# Mutating a minibinder against a Pirellulaceae protein

The target was a carboxypeptidase regulatory-like domain-containing protein from Pirellulaceae.

Target sequence: MKATNSPSWAVLLSALAIFLIGCGKPAPNIVSGSVTMNGTPVEQGEIMFLPTDGKGVVAAGPIVNGSFSMECQPGDKSVKITATKEQGIAPDGLPNYVSYIPAKYNTQTTLNAKVADGNNDEFNFDLK

Starting binder sequence: SEEEKEKEEIRRLIREVFKKGKKEREKLKKELKKYFREQGIEASDDLLDNEKALIGFIQGTGLDLKEVLKILREVLQ

Predicted complex (target, then binder):
Amino acid sequence: MKATNSPSWAVLLSALAIFLIGCGKPAPNIVSGSVTMNGTPVEQGEIMFLPTDGKGVVAAGPIVNGSFSMECQPGDKSVKITATKEQGIAPDGLPNYVSYIPAKYNTQTTLNAKVADGNNDEFNFDLK
Amino acid sequence: SEEEKEKEEIRRLIREVFKKGKKEREKLKKELKKYFREQGIEASDDLLDNEKALIGFIQGTGLDLKEVLKILREVLQ
Repeated sequence: MKATNSPSWAVLLSALAIFLIGCGKPAPNIVSGSVTMNGTPVEQGEIMFLPTDGKGVVAAGPIVNGSFSMECQPGDKSVKITATKEQGIAPDGLPNYVSYIPAKYNTQTTLNAKVADGNNDEFNFDLK
Repeated sequence: SEEEKEKEEIRRLIREVFKKGKKEREKLKKELKKYFREQGIEASDDLLDNEKALIGFIQGTGLDLKEVLKILREVLQ
């Protein structure tokens, strides 16, 4: 009777496989959706999701052609939206850009969102 | 005003970084990500890689514009 254990390298390979499975990255938490201003998609802007409890980090990302998608920690969020549009030519010959989102959606934001684990693809901000 | 001059200079310098190419953009992204994290902000790569969005974000967020200018000048030197 000879009870031989697996070779030590086989045990190491099994332990390594366990580490690889356990070291896999968690699925990211994603927020995505749309932004319109007076019914018109925001072509170029920025969106922020700020924790209302002051814990965690602010998530910031671009708005492009009325859409956004980015990683964001779960929790209750205050939302800030800013955007610019081209209006005329600046003295340096380049386009002049002006901010057009009212303060009630950024510096004095009233926008809120509840971010759950996983994909949150239903945030649609119809600004007026 | 002094703030508006700083905003305009930031716009100019960011545009210059994006004209120079990938090396300068990646250095800017790395340094700005670090600075934003110090401010409690996690900016997406899509924001950092978008010239217009990055300019608008920095101009609109109340960040210390002098620190942003310092970073831009270091990237461009």

All structures and binding outcomes here are computational predictions; none has been measured.

## Candidate 1: Ala43Leu/Ser44Val

Binder Ala43, in the strand, only grazed target Ala60, while binder Ser44 shared a backbone hydrogen bond with that same residue. The pair of mutations was predicted to weaken binding sharply, so the starting design remained the incumbent. No reliable pose emerged. Larger side chains may not fit where the two backbones come so close.

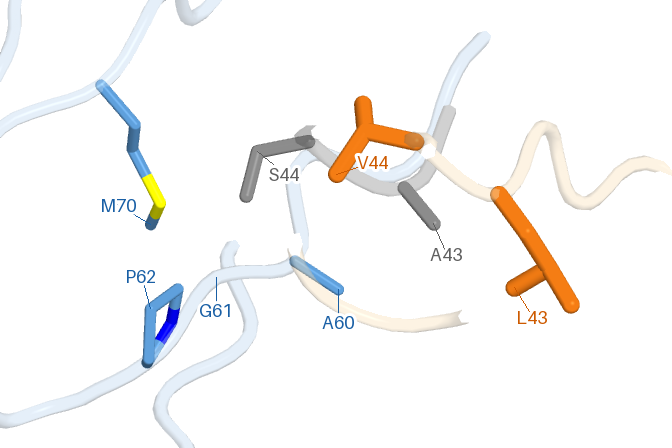
Ser44Val and Ala43Leu near target Ala60, Gly61, Pro62 and Met70, with old side chains gray, new ones orange and target residues blue. Only one of the repeated predictions is pictured each time, with dashes for its possible hydrogen bonds; some don't hold up in repeat predictions, and the text doesn't count them.

## Candidate 2: Glu8Leu/Ser44Lys/Gly56Tyr

Binder Glu8 sat near the like charge of target Asp92, Ser44 bonded to the target's backbone, and Gly56, in the fourth helix, brushed target Glu46. Predicted binding was much weaker, and the binder could not be placed with confidence. Removing a repulsion ought to help, so I suspect the added bulk at position 44 or 56.

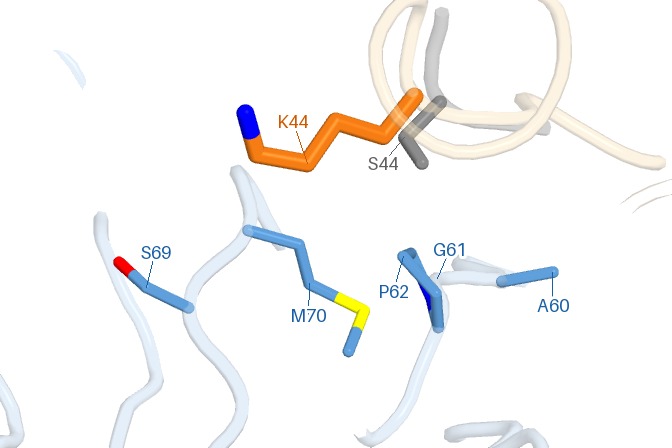
Ser44Lys beside target Ala60, Gly61, Pro62, Ser69 and Met70.

## Candidate 3: Ile14Leu/Arg15Lys/Ala53Lys

In the binder's first helix, Ile14 had no lasting target contact and Arg15 rested on target Leu94. Binder Ala53 lay lightly against target Gln44, Gly45, Glu46 and Pro62. These changes were predicted to weaken binding greatly, and gave no convincing complex. Two were conservative, making a lysine in alanine's small space the likeliest cause.

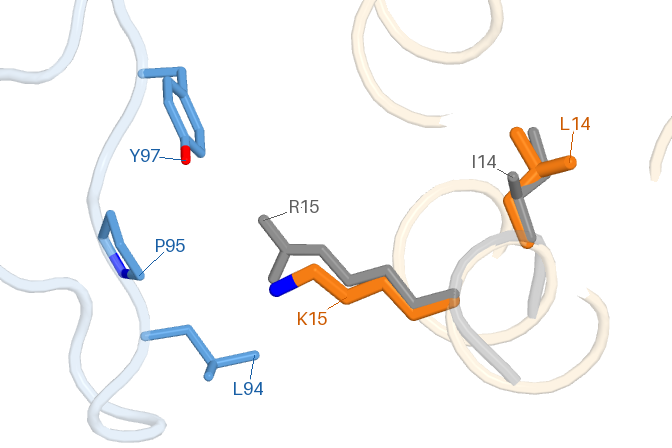
Arg15Lys and Ile14Leu, overlaid on the earlier pose, with target Leu94, Pro95 and Tyr97.

## Candidate 4: Arg15Trp/Phe57His

Binder Arg15 leaned on target Leu94, and binder Phe57 covered target Glu46, Met48 and Ala60. Mutating both was predicted to weaken binding. The tryptophan kept the Leu94 contact. The histidine still met Glu46 and Met48, and hydrogen-bonded to the former, but lost Ala60. A polar bond was probably poor compensation for phenylalanine's nonpolar coverage.

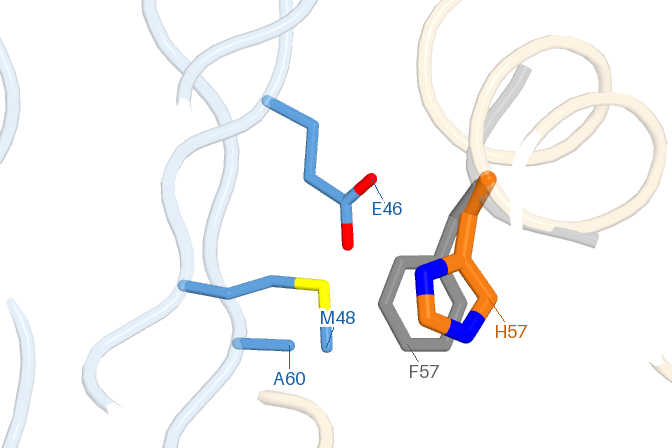
Phe57His with target Glu46, Met48 and Ala60.

## Candidate 5: Arg15Lys/Glu42Asn/Leu47Tyr

Binder Arg15 touched target Leu94, while the backbone of binder Glu42 paired with target Val58 and Ala60. Leu47, in the binder's third helix, lay across target Ala60, Gly61 and Pro62. A large loss of predicted binding followed, with no trustworthy pose. Tyrosine may have been too long to sit where leucine met the target's strand.

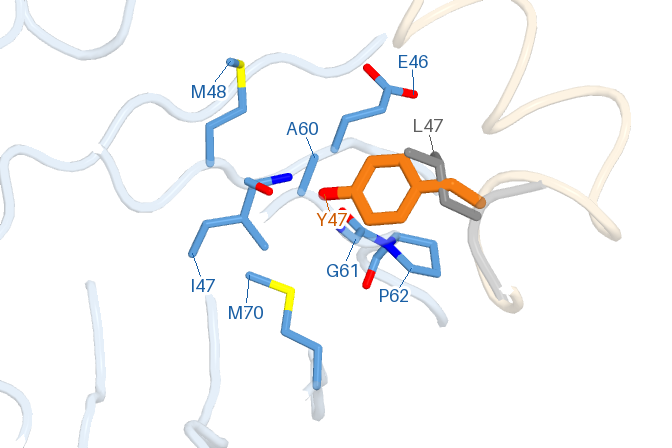
Leu47Tyr, superimposed on the earlier pose, near target Glu46, Met48, Ala60, Gly61 and Pro62.

## Candidate 6: Glu31Leu/Asp46Glu/Gly56Arg

On the binder, Glu31 had no consistent target partner, Asp46 lay against target Pro62, and Gly56 skimmed target Glu46. This combination was predicted to weaken binding severely.

The new arginine formed a salt bridge with target Glu46, hydrogen-bonded to target Gln44 and touched target Thr84. However, binder Leu47 came off target Pro62, and binder Lys52 off target Gln44. The arginine may have won its contacts by displacing its neighbours.

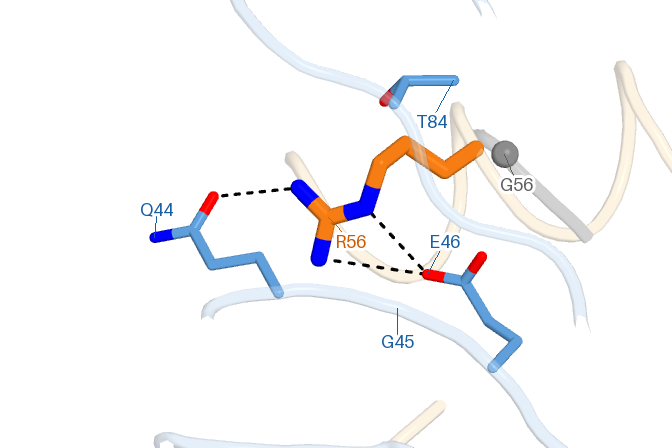
Gly56Arg among target Gln44, Gly45, Glu46 and Thr84.

## Candidate 7: Glu8Arg/Gly60Gln

Binder Glu8 faced another acid, target Asp92, and binder Gly60 made no persistent contact. The two mutations were predicted to strengthen binding, and this candidate became the incumbent.

Binder Arg8 now formed a salt bridge with Asp92 and binder Gln60 reached target Thr82, although binder Ile41 eased away from target Val58. Turning repulsion into attraction probably helped, as might the extra contact surface, but their shares could not be separated.

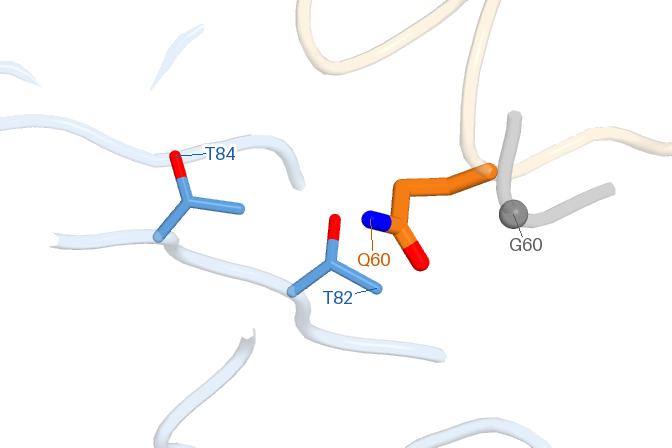
Gly60Gln with target Thr82 and Thr84.

## Candidate 8: Arg11Trp/Gly56Arg/Gln60Leu

In the new incumbent, binder Arg11 lay on target Tyr97, Gly56 just reached target Glu46, and Gln60 met target Thr82. Binding was predicted to weaken substantially.

All three replacements found partners on the target: tryptophan at Leu94 and Tyr97, arginine at Glu46 and Thr84, and leucine at Met48 and Thr82. Yet binder Arg15 lost a hydrogen bond to target Tyr97, and binder Lys52 again left target Gln44. That repeated loss suggested crowding by Arg56.

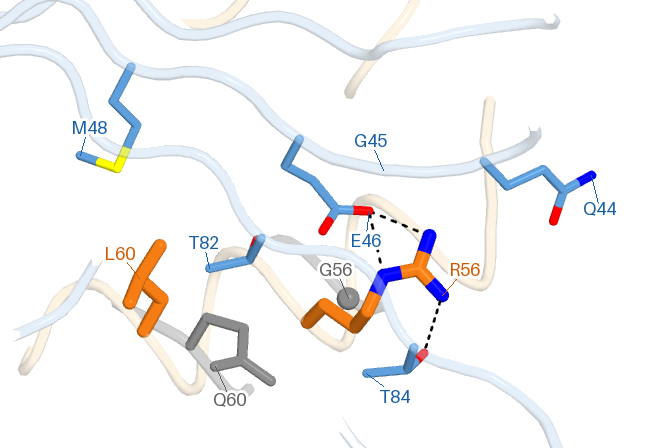
Gln60Leu and Gly56Arg near target Gln44, Glu46, Met48, Thr82 and Thr84.

## Candidate 9: Leu47Val/Asn50Ser

Binder Leu47 spanned target Ala60 through Pro62, while Asn50, in a binder loop, made glancing contact with target Gln44, Pro62 and Val64. Shortening both was predicted to weaken binding markedly. The valine no longer reached Ala60, and the serine held no stable contact. Hydrophobicity alone seemed insufficient at position 47, where leucine's length probably mattered too.

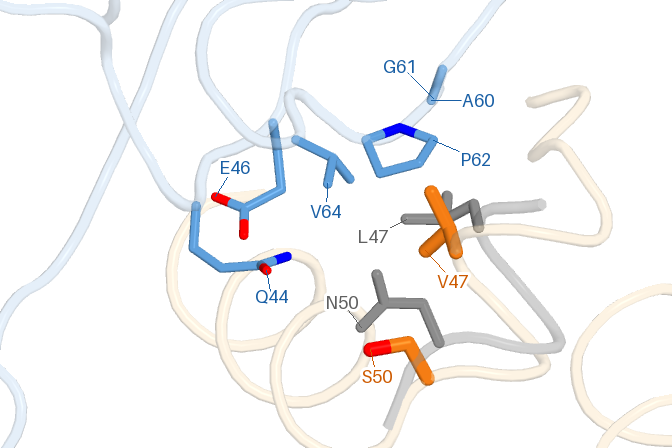
Leu47Val and Asn50Ser with target Gln44, Ala60, Gly61, Pro62 and Val64.

## Candidate 10: Glu42Val/Ser44Phe

Both binder residues used their backbones, Glu42 bonding to target Val58 and Ala60, and Ser44 to target Ala60. The prediction was for far weaker binding.

The valine preserved the pairing and added contact with target Val57. The phenylalanine lay against target Glu71, but its backbone bond to Ala60 was gone. That loss was a plausible cause, consistent with position 44 needing a small residue.

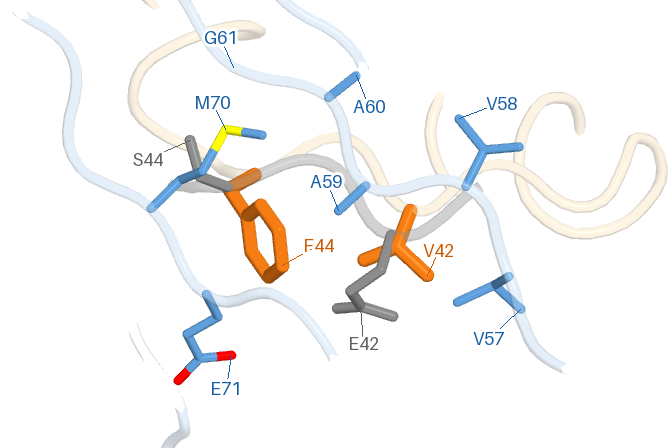
Glu42Val and Ser44Phe alongside target Val57, Val58, Ala60 and Glu71.

## Candidate 11: Arg8Gln/Glu42Ile/Ala53Asn

Binder Arg8 held the salt bridge to target Asp92, Glu42 paired with the target's strand, and Ala53 grazed the target around Gly45. Together, the mutations were predicted to weaken binding.

The isoleucine added contact with target Val57, and the asparagine hydrogen-bonded to target Glu46 and the backbone of target Gly45. The glutamine, though, scarcely reached Asp92. Losing the charge pair may have outweighed those gains.

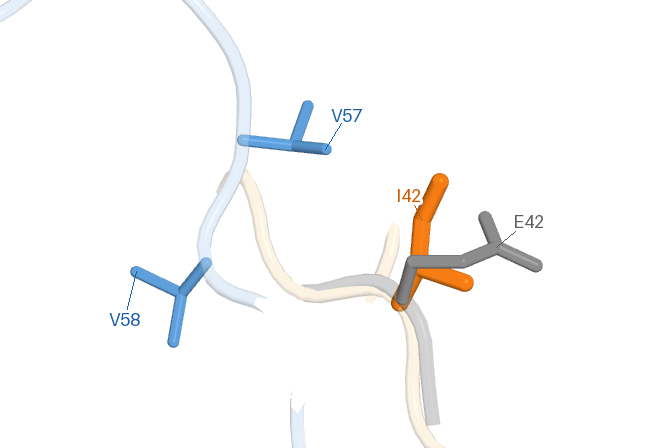
Glu42Ile next to target Val57 and Val58.

## Candidate 12: Asp46Thr/Leu47Pro

These neighbours in the binder's third helix both touched target Pro62, with Leu47 also covering target Ala60 and Gly61. Predicted binding fell steeply, and no dependable arrangement of the chains was found. Proline lacks both leucine's reach and an amide hydrogen, so it could have disturbed the contact and the helix alike.

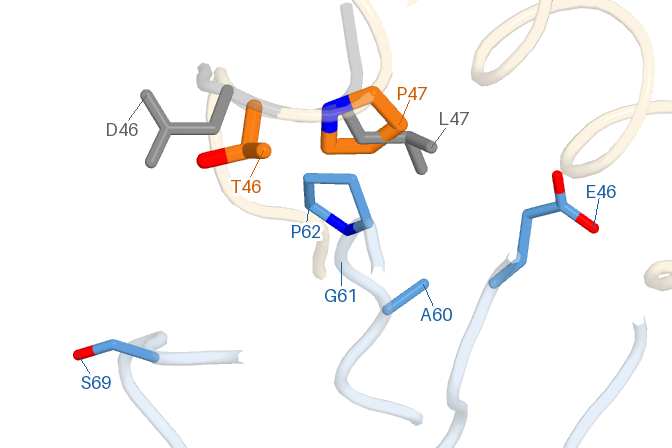
Leu47Pro and Asp46Thr, placed on the earlier pose, near target Ala60, Gly61, Pro62 and Ser69.

## Candidate 13: Arg8Lys/Glu42Asp/Leu47Val

Each mutation kept its chemical class, at binder sites touching target Asp92, the target's Val58 and Ala60 backbone, and target Ala60 through Pro62, respectively. The set was predicted to weaken binding drastically, and left the binder's position uncertain. Without a pose, contacts could not explain this, though valine at 47 had now accompanied two large losses.

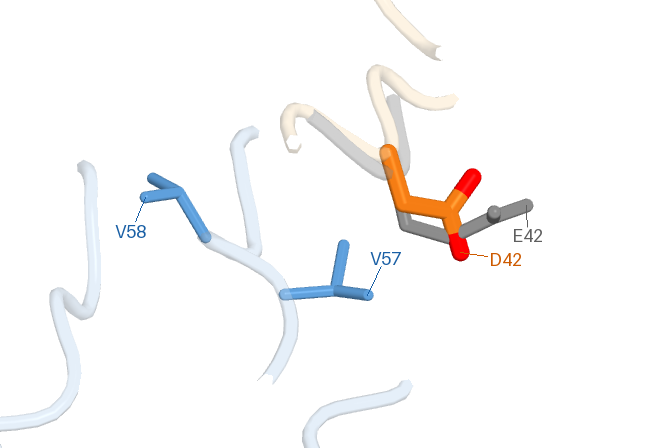
Glu42Asp beside target Val57 and Val58.

## Candidate 14: Ile41Gln/Glu42Asp/Phe57Val

Binder Ile41 brushed target Val58 and Ala60, binder Glu42 bonded to their backbones, and binder Phe57 sat over target Glu46, Met48 and Ala60. This candidate was expected to bind much more weakly than the incumbent.

The strand pairing survived and the glutamine settled against Val58, but the valine retained only Glu46. Uncovering Met48 and Ala60 was the most visible cost, and probably an important one.

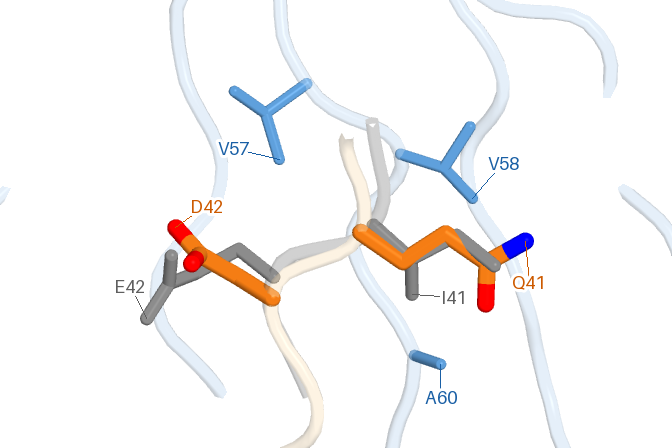
Glu42Asp and Ile41Gln with target Val57, Val58 and Ala60.

## Candidate 15: Arg8Glu/Arg11Lys/Leu47Asp

Binder Arg8 paired with target Asp92, Arg11 leaned on target Tyr97, and Leu47 covered the target's strand around Gly61. Replacing them was predicted to weaken binding heavily, and no credible pose resulted. The glutamate presumably restored the original repulsion, while the aspartate would have pressed a charge onto a largely nonpolar surface.

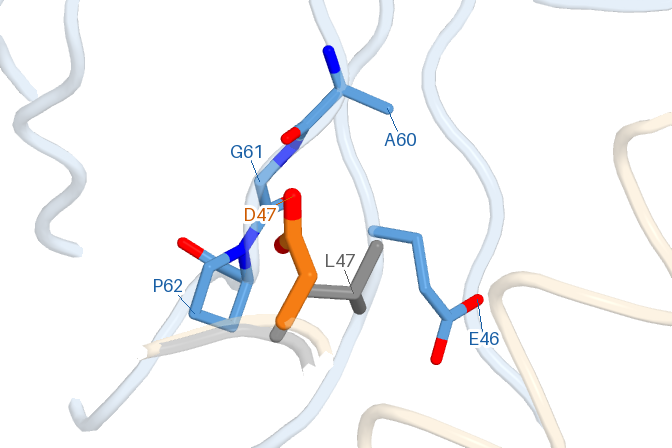
Leu47Asp, overlaid on the earlier pose, with target Glu46, Ala60, Gly61 and Pro62.

## Candidate 16: Glu42Lys/Thr61Asn/Leu69Ile

Binder Glu42 made backbone bonds to target Val58 and Ala60, Thr61 touched target Met48 from a loop, and Leu69 had no regular target contact. Binding was predicted to strengthen, and all three mutations passed into the incumbent.

The lysine kept the backbone bonds, the asparagine added a hydrogen bond to target Lys80 while staying on Met48, and binder Ala53 closed onto target Pro62. The new bond may have helped, as may a positive charge near target Glu71.

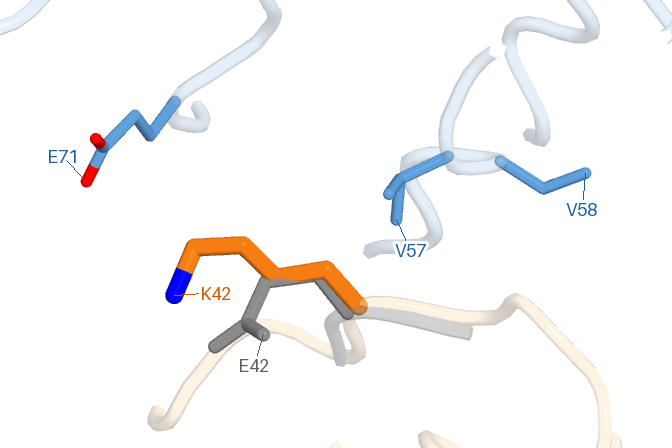
Glu42Lys near target Val57, Val58 and Glu71.

## Candidate 17: Lys42Gly/Leu47Lys

Binder Lys42 now paired with target Val58 and Ala60, and binder Leu47 still lay along target Ala60 through Pro62. These mutations were predicted to weaken binding by a wide margin, with no well-defined complex. Glycine could have loosened the strand, and lysine at 47 would have been costly to strip of water. Either might have sufficed.

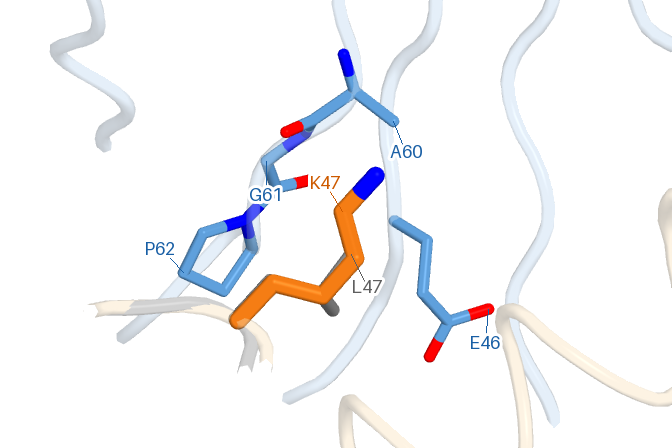
Leu47Lys, superimposed on the earlier pose, beside target Glu46, Ala60, Gly61 and Pro62.

## Candidate 18: Arg11Ile/Arg15His/Leu63Phe

Binder Arg11 rested on target Tyr97, binder Arg15 hydrogen-bonded to it, and binder Leu63 had no sustained target contact. The trio was predicted to strengthen binding and was carried forward.

The isoleucine touched target Leu94 as well as Tyr97, and the histidine also met Leu94. Binder Arg8 gained hydrogen bonds to target Asn96 and the backbone of target Leu94 and Pro95, while binder Ala53 and Asn61 loosened from target Pro62 and Met48, respectively. Shorter side chains probably let the first helix seat more closely. Binder Phe63 found no steady target partner, so contacts did not explain any part it played.

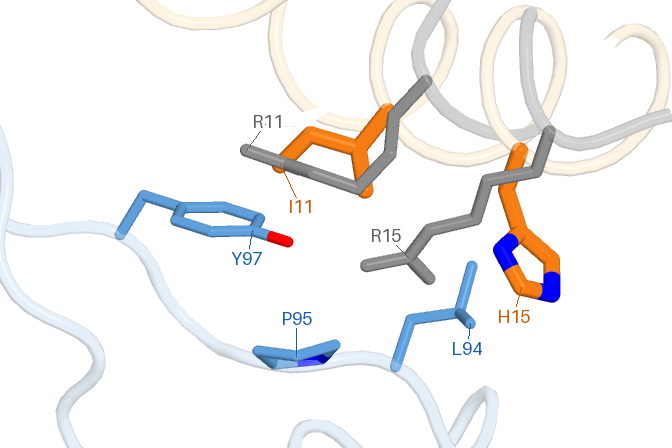
Arg11Ile and Arg15His with target Leu94, Pro95 and Tyr97.

## Candidate 19: Leu47Gln/Asn50Gln/Phe57Asn

Binder Leu47 and Phe57 converged on target Ala60, with Phe57 also covering target Glu46 and Met48, while binder Asn50 skirted target Gln44, Pro62 and Val64. The mutations were predicted to weaken binding greatly, and the incumbent stood.

Binder Gln47 and Asn57 both contacted target Glu46, the latter with a hydrogen bond, but neither held Ala60, and Asn57 missed Met48. Farther away, binder Arg12 lost a salt bridge to target Asp92. Polar contacts again seemed a poor substitute for hydrophobic packing.

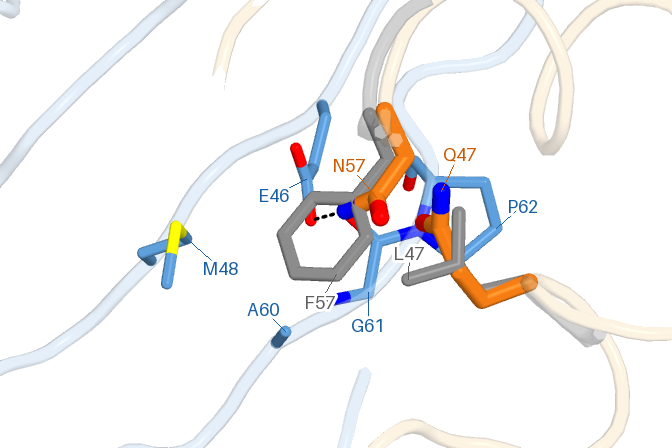
Leu47Gln and Phe57Asn among target Glu46, Met48, Ala60, Gly61 and Pro62.

## The resulting design and what the target favors

Candidate 18 was the best overall, with far stronger predicted binding than the start. It carried Glu8Arg/Arg11Ile/Arg15His/Glu42Lys/Gly60Gln/Thr61Asn/Leu63Phe/Leu69Ile.

Final binder sequence: SEEEKEKREIIRLIHEVFKKGKKEREKLKKELKKYFREQGIKASDDLLDNEKALIGFIQQNGFDLKEVIKILREVLQ

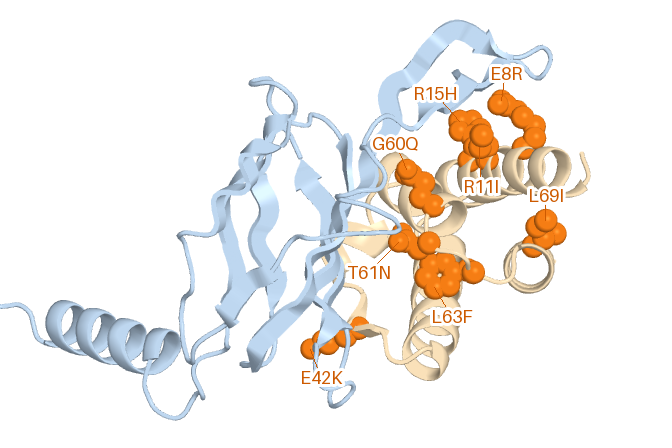
The whole final complex, with the target pale blue, the binder pale orange and side chains that differ from the start as orange spheres.

No mutation was tested alone, so preferences at single positions are inferences. The predictions favored keeping the centre of the interface intact. There, binder Gly40, Lys42 and Ser44 paired through their backbones with the target strand carrying Val58 and Ala60. Binder Leu47 covered target Ala60 through Pro62, and binder Phe57 covered target Glu46, Met48 and Ala60. This pointed to a small residue at 44, leucine's shape at 47 and a nonpolar aromatic ring at 57. Every candidate that changed one of these three was predicted to bind more weakly.

Around that centre, the predictions favored positive charge facing the target's acids: in the final model, binder Arg8 and Arg12 formed salt bridges with target Asp92, and binder Lys42 with target Glu71. They also favored compact packing from binder Ile11 and His15 on the target's Leu94 and Tyr97 patch. Amides suited binder positions 60 and 61, where glutamine hydrogen-bonded to target Glu46 and Ser99, and asparagine to target Lys80.

They argued against an acid at binder position 8, bulk at 44, 53 or 56, and smaller or more polar residues at 47 and 57. Added contacts did not improve predicted binding when they came at the expense of the backbone pairing or the hydrophobic centre.